# Mutations in a minibinder against a Cohnella DUF2087 protein

The binder, a helical protein of 78 residues, covered a patch of helices and loops on a DUF2087 domain-containing protein from Cohnella. This surface was rich in arginine and lysine, interspersed with acidic, polar and nonpolar side chains. All structures and outcomes described here were computed, and none was tested experimentally.

Target sequence: MNKFEERFPVTDRERSDLIQRFFPKGPDGPLSHIPKKEKRKLVVLRHLADTFEPGKRYTEKEVNEALKARFEDHATLRRNLIDYRFMDREPNGSHYWLRTTDAAERGEPERG

Starting binder and first lead: SSMTAKENMLNLLNRILKETKDPELKKAIKELIEVVKKATEKEVEFWIKLFDKDPDDPKLSEDEKKMVKKFGPIFADL

The two are predicted to dock like this:
Amino acid sequence: MNKFEERFPVTDRERSDLIQRFFPKGPDGPLSHIPKKEKRKLVVLRHLADTFEPGKRYTEKEVNEALKARFEDHATLRRNLIDYRFMDREPNGSHYWLRTTDAAERGEPERG
Amino acid sequence: SSMTAKENMLNLLNRILKETKDPELKKAIKELIEVVKKATEKEVEFWIKLFDKDPDDPKLSEDEKKMVKKFGPIFADL
Repeated sequence: MNKFEERFPVTDRERSDLIQRFFPKGPDGPLSHIPKKEKRKLVVLRHLADTFEPGKRYTEKEVNEALKARFEDHATLRRNLIDYRFMDREPNGSHYWLRTTDAAERGEPERG
Repeated sequence: SSMTAKENMLNLLNRILKETKDPELKKAIKELIEVVKKATEKEVEFWIKLFDKDPDDPKLSEDEKKMVKKFGPIFADL
């Protein structure tokens, strides 16, 4: 759970209901639209981020192909995944990966 | 899973109906269930987006504003 998600706690029931609302053809299917409200948007973005493998590095093309299967405006989704700190990238945009946040940050003396 | 938007919405609405105590909200949910039963897949897909909009959005038609005002509150906590 990242710092944005900590500001908008959701129960497992709320998460399931939001996924059901915004993925109307099932959780593995297409996203209907990007939600306006932050709580809803964070739930949708977490769900999409969880389809990427921890520790794996992706090219921008690989990320785009994965997101295109979920929503036509994949560039907005990719930007949101970075902006809300679900994913990270090299400054030149060559590679992308999932951010690791919870266990490592909680165990470290200096928090970033 | 290959669920239709209509089946998914009806499942969600029936679950919300069981959990809702407000009589006015229950009435709106029951009404939307009946509307969704008669709807096409494309209509349901359109309404999913519509119910996330501001009821005062000037780009909405008068009929769309009425739908958002009537049914939008069903999803207020989602």

1. N8L and E41D replaced binder Asn8, which hydrogen-bonded to target Gln20 and lay against Pro24, and binder Glu41, which grazed target Lys25. Recognition was predicted to deteriorate sharply. No reliable complex emerged, possibly because leucine cannot form the side-chain hydrogen bonds of an amide.

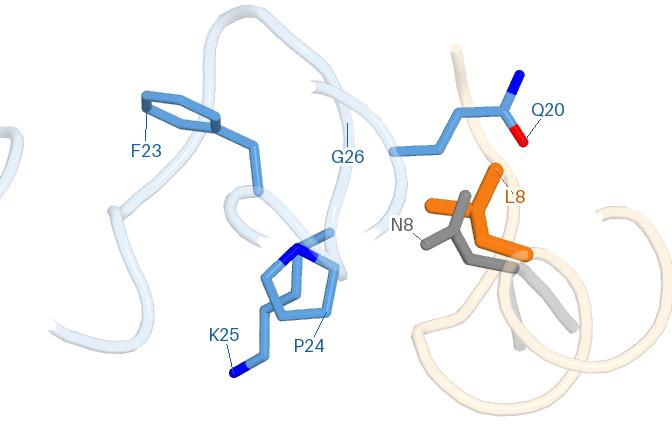
N8L near target Gln20 and Pro24, with the old side chain gray, the new one orange and target residues blue. Only one of the repeated predictions is pictured each time, with dashes for its possible hydrogen bonds; some don't hold up in repeat predictions, and the text doesn't count them.

2. N8H, F75E and L78F altered binder Asn8 along with Phe75, which rested on target Arg21, and Leu78, which rested on target Asp17 and Leu18. Our calculations indicated that the set strongly disfavored complex formation. The binder could not be placed with confidence, and any of the three mutations could have been responsible.

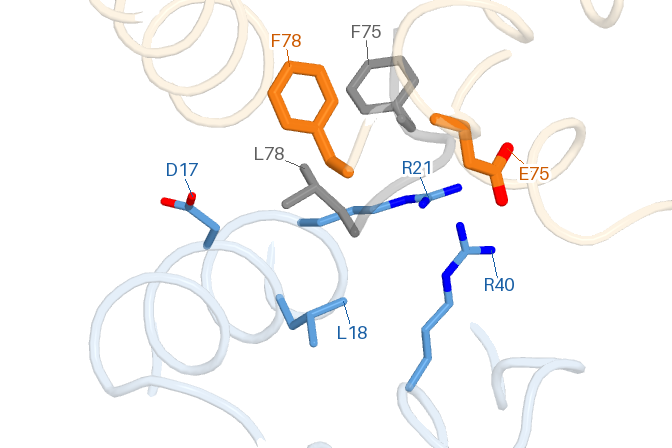
L78F and F75E overlaid on the lead's pose, near target Asp17, Leu18 and Arg21.

3. E45D, D52E and F75Q changed binder Phe75 and two acids: Glu45 paired with target Lys25, while Asp52 bridged target Arg21 and Arg40 and touched Phe22, His33 and Lys36. The modelled complex was likely far looser than with the current lead. Its geometry was uncertain, but both acids kept their charge, which pointed to altered reach or the lost aromatic ring.

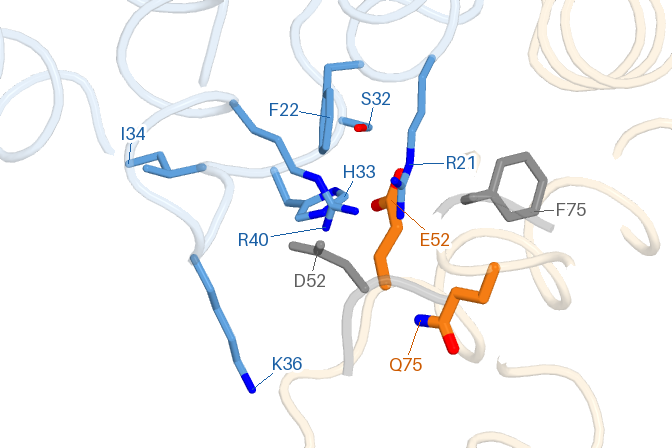
D52E and F75Q overlaid on the lead's pose, near target Arg21, His33 and Arg40.

4. G72Q and A76V replaced binder Gly72, in helix 4 without a steady target contact, and Ala76, a loop residue whose backbone hydrogen-bonded to target Arg40. Recognition was predicted to improve greatly, and this variant became the current lead. Contacts at both positions were unchanged and did not explain the gain. Replacing a flexible glycine may have steadied the helix.

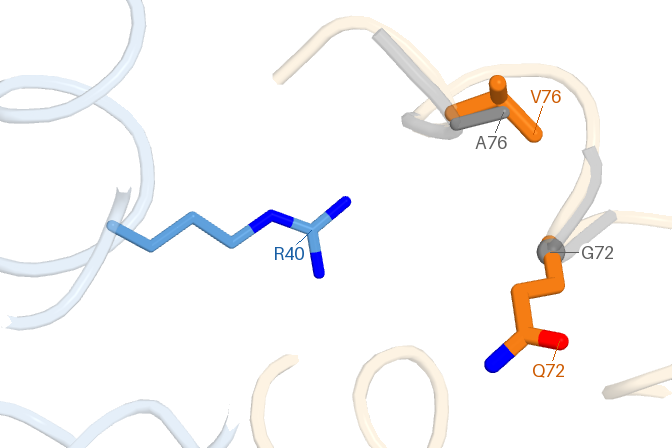
A76V and G72Q with target Arg40.

5. T4F and R15N changed binder Thr4, which brushed target Pro24, and Arg15 in helix 1, which formed a salt bridge with target Asp17 and a hydrogen bond with Gln20. By our calculations, the pair strongly disfavored association. No dependable pose resulted; asparagine, short and neutral, probably could not replace arginine's links.

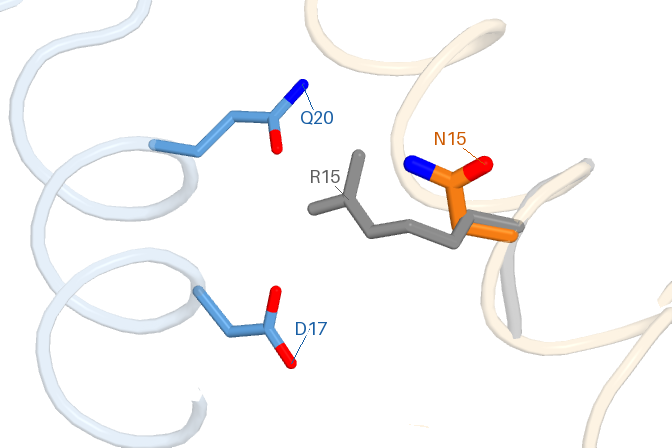
R15N overlaid on the lead's pose, near target Asp17 and Gln20.

6. L12F, R15E and E41N altered binder Leu12, which lay against target Gln20 and Arg21, together with binder Arg15 and Glu41. The complex was expected to be much looser than with the current lead. Its contacts were unresolved, although repulsion between binder Glu15 and target Asp17 was a plausible contributor.

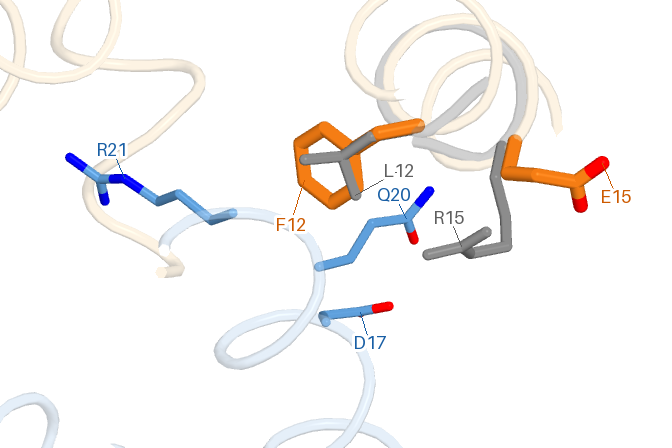
R15E and L12F overlaid on the lead's pose, near target Asp17, Gln20 and Arg21.

7. R15Q and F75Y replaced the binder's charged partner for target Asp17 and added a hydroxyl to the ring lying on target Arg21. Predicted recognition deteriorated severely, and no trustworthy arrangement was found. All three Arg15 substitutions removed the positive charge, suggesting that it mattered, though none was tested alone.

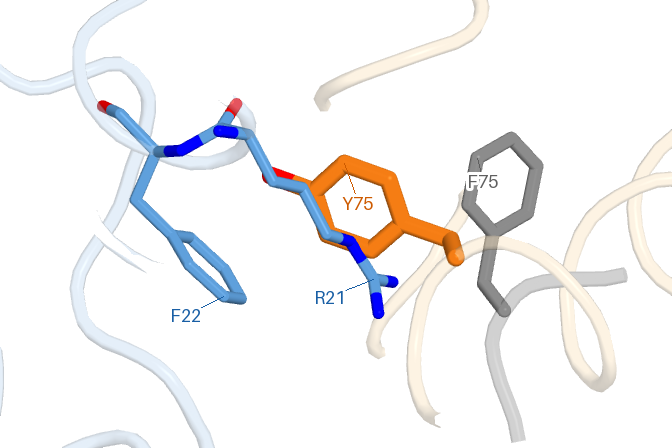
F75Y overlaid on the lead's pose, near target Arg21 and Phe22.

8. I48F and D52E enlarged two residues of binder helix 3: Ile48, against target Pro24, and Asp52, paired with target Arg21 and Arg40. The calculations indicated that this heavily disfavored complex formation. The binder's position was uncertain; either larger side chain might have crowded a closely fitted site.

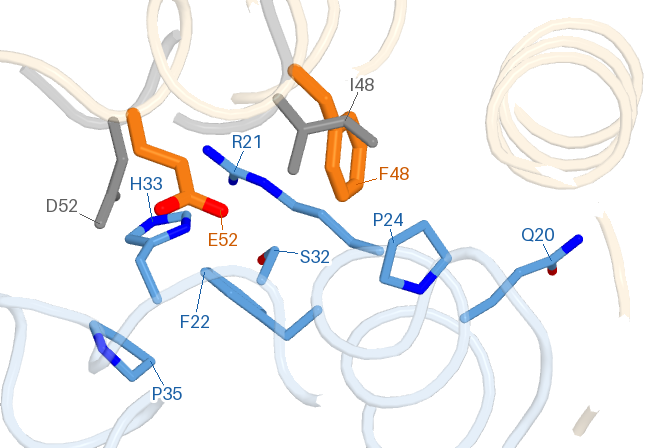
D52E and I48F overlaid on the lead's pose, near target Arg21, Pro24 and His33.

9. L12H and E45S changed binder Leu12, beside target Gln20 and Arg21, and binder Glu45, the partner of target Lys25. The computed complex was likely far looser than with the current lead. It lacked a reliable structure, perhaps through loss of nonpolar packing, the salt bridge or both.

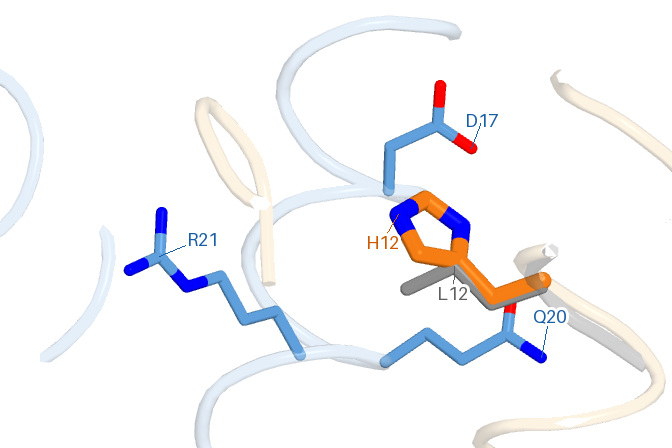
L12H overlaid on the lead's pose, near target Asp17, Gln20 and Arg21.

10. E19Y, I48L and L78K replaced binder Glu19, which paired with target Arg13, and binder Ile48 and Leu78, which rested on target Pro24 and Asp17, respectively. Recognition was predicted to fall steeply. New contacts could not be assigned, but removing an acid and adding a lysine may have suited this basic surface poorly.

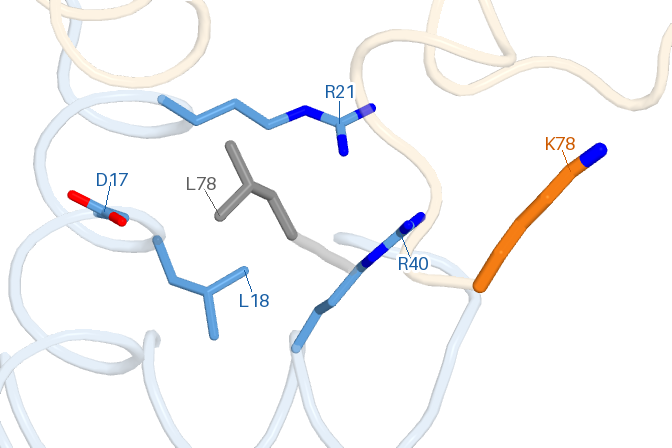
L78K overlaid on the lead's pose, near target Asp17, Arg21 and Arg40.

11. I48A, F75N and L78F altered three hydrophobic binder residues that lay against target Pro24, Arg21 and Asp17, respectively. Our calculations showed complex formation to be strongly disfavored. No convincing pose was obtained; the smaller side chains at positions 48 and 75 probably offered less packing surface.

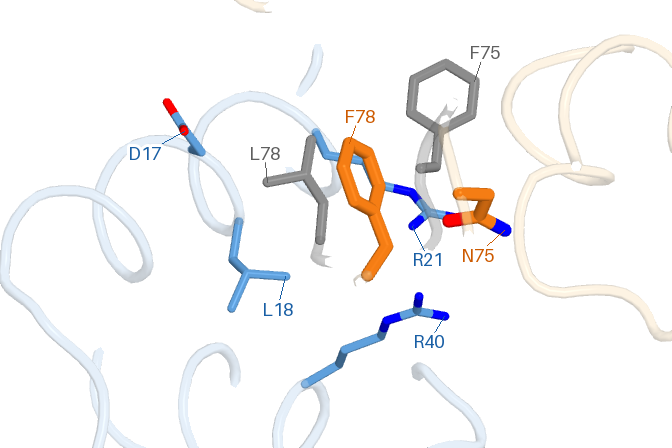
L78F and F75N overlaid on the lead's pose, near target Asp17, Leu18 and Arg21.

12. E41D and L78R changed binder Glu41, at the fringe near target Lys25, and the terminal Leu78, whose backbone hydrogen-bonded to target Arg21 and Arg40. The complex was predicted to be much looser than with the current lead. Binder Asp41 had no steady contact, while Arg78 gained a salt bridge to target Asp17 but lost the bond to Arg21. The nearby target arginines may have made another positive charge costly.

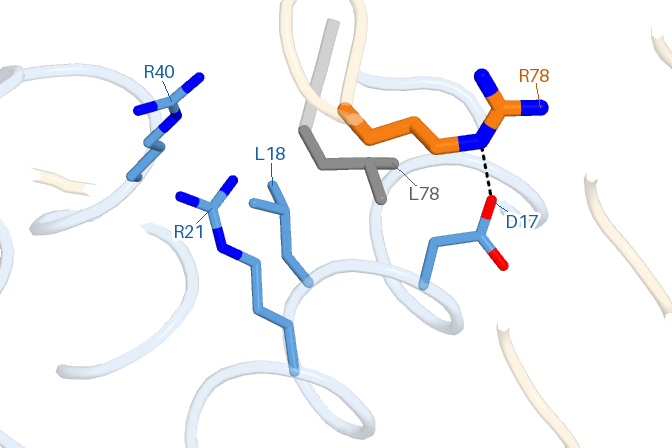
L78R with target Asp17, Leu18, Arg21 and Arg40.

13. M3A, E41D and E45S shortened three binder residues around target Lys25, which Met3 and Glu41 only skimmed and Glu45 held in a salt bridge. Modelled recognition worsened greatly, leaving no dependable pose. Loss of the salt bridge was a plausible cause, but it was not isolated.

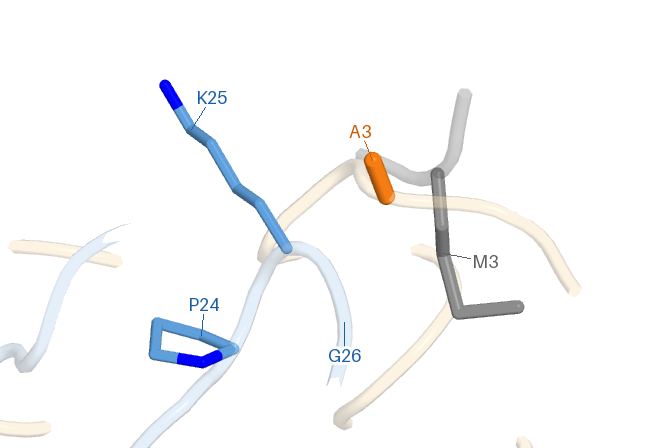
M3A overlaid on the lead's pose, near target Pro24 and Lys25.

14. W47Y, K49V and V76A changed binder Trp47, which had no steady target contact, Lys49, which lay against target His33, and Val76, whose backbone bonded to target Arg40. Our calculations indicated that the set favored complex formation, and it became the current lead. Binder Tyr47 still made no steady contact, Val49 kept the packing on target His33, and the restored Ala76 only grazed target Arg40. Removing a lysine beside a basic surface may have helped. Val76 was dispensable here, hinting that G72Q had supplied the earlier gain.

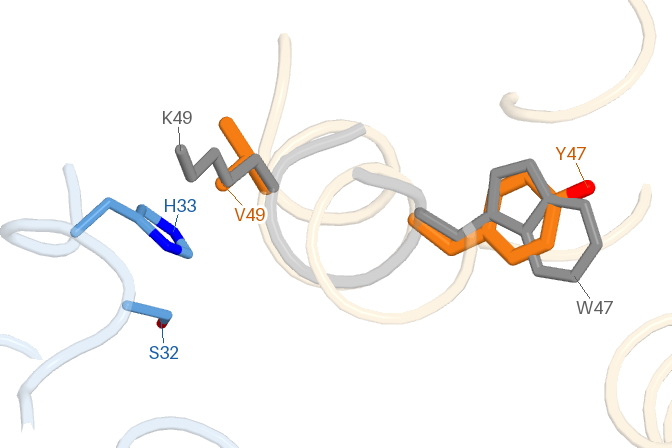
K49V and W47Y with target Ser32 and His33.

15. D77N and L78M altered binder Asp77, in glancing contact with target Glu14 and Lys39, and Leu78, which now rested on target Asp17 and Leu18. The modelled complex was likely about as tight as with the current lead, which was retained. Binder Met78 reproduced leucine's contacts, presumably because it is similarly nonpolar, and Asn77 made no steady ones. Elsewhere, binder Asn8 lost its backbone hydrogen bond to target Gln20, and binder Leu12 no longer lay against target Asp17.

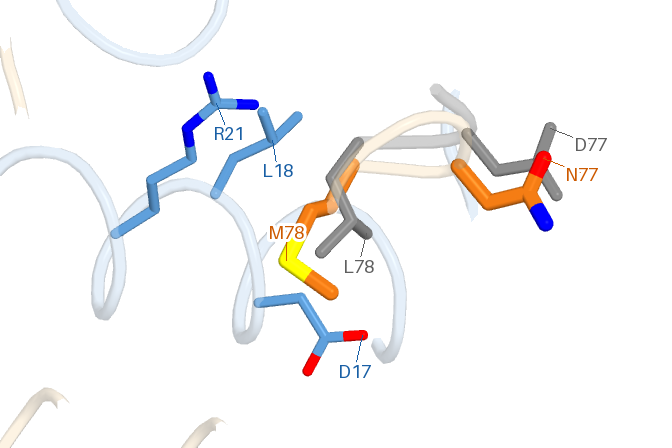
L78M and D77N with target Asp17, Leu18 and Arg21.

16. K27A, D77N and L78M combined the same pair with a mutation of binder Lys27, which sat in helix 2 without steady target contact. Recognition was predicted to continue essentially unaltered, so the lead stood. Binder Ala27 stayed off the interface, Asn77 brushed target Glu14, and Met78 again kept leucine's contacts, suggesting that all three were tolerated.

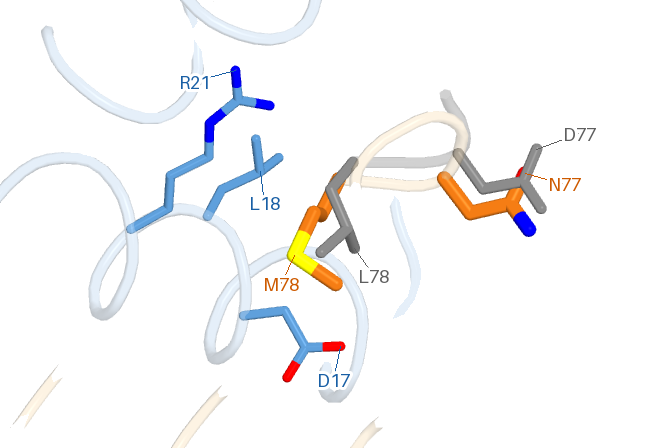
L78M and D77N beside target Asp17, Leu18 and Arg21.

17. E45G and L78K replaced binder Glu45, paired with target Lys25, and Leu78, against target Asp17 and Leu18. The calculations indicated that the pair disfavored complex formation. Binder Gly45 lost the salt bridge, while Lys78 formed one with target Asp17 but gave up the packing on Leu18 and the backbone bond to Arg21. The new ion pair apparently did not repay these losses, and glycine may also have loosened helix 3.

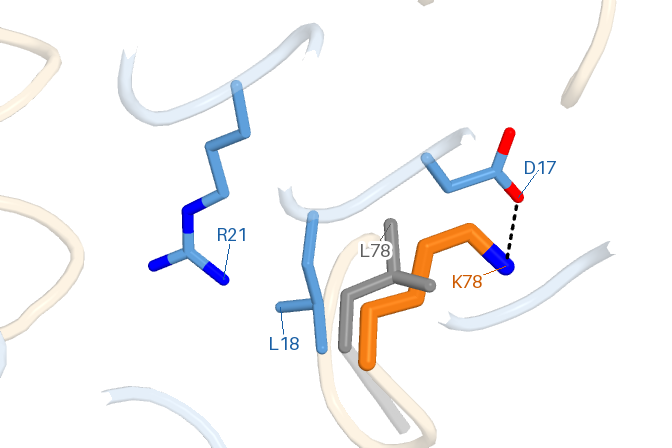
L78K with target Asp17, Leu18 and Arg21.

The best design was variant 14, which differed from the start by W47Y, K49V and G72Q. It was predicted to be far better than the starting binder, and its interface was modelled with confidence.

Final binder: SSMTAKENMLNLLNRILKETKDPELKKAIKELIEVVKKATEKEVEFYIVLFDKDPDDPKLSEDEKKMVKKFQPIFADL

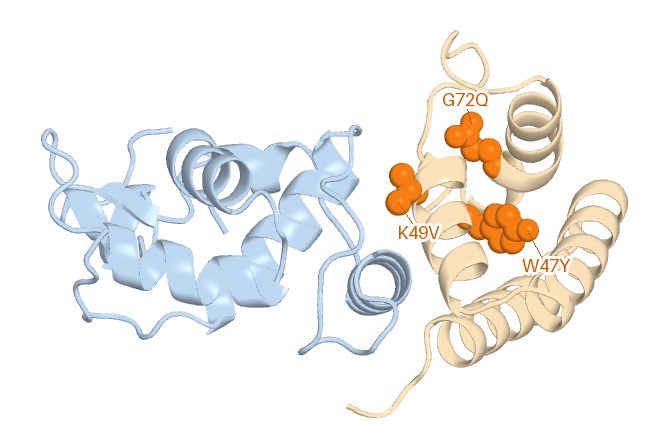
The final complex, with the target pale blue, the binder pale orange and side chains that differ from the start as orange spheres.

Overall, the predictions favored a binder that met this basic surface with well-placed acids: Asp52 for target Arg21 and Arg40, Glu45 for target Lys25, and Glu19 for target Arg13. Binder Arg15 complemented target Asp17 and joined the binder amides Asn8 and Asn11 in hydrogen bonding to target Gln20. Nonpolar packing came from binder Leu12, Ile48, Val49, Phe75 and either leucine or methionine at position 78, while the backbone at positions 51, 75 and 78 engaged target Arg21, Arg40 or both. Away from these contacts, the favored designs carried glutamine in place of glycine in helix 4.

The predictions disfavored variants that lengthened binder Asp52, removed the charge of Arg15 or Glu45, replaced Asn8, Leu12, Ile48 or Phe75, or put a basic or aromatic side chain at position 78. Because every variant combined mutations, these preferences for individual positions remained inferences.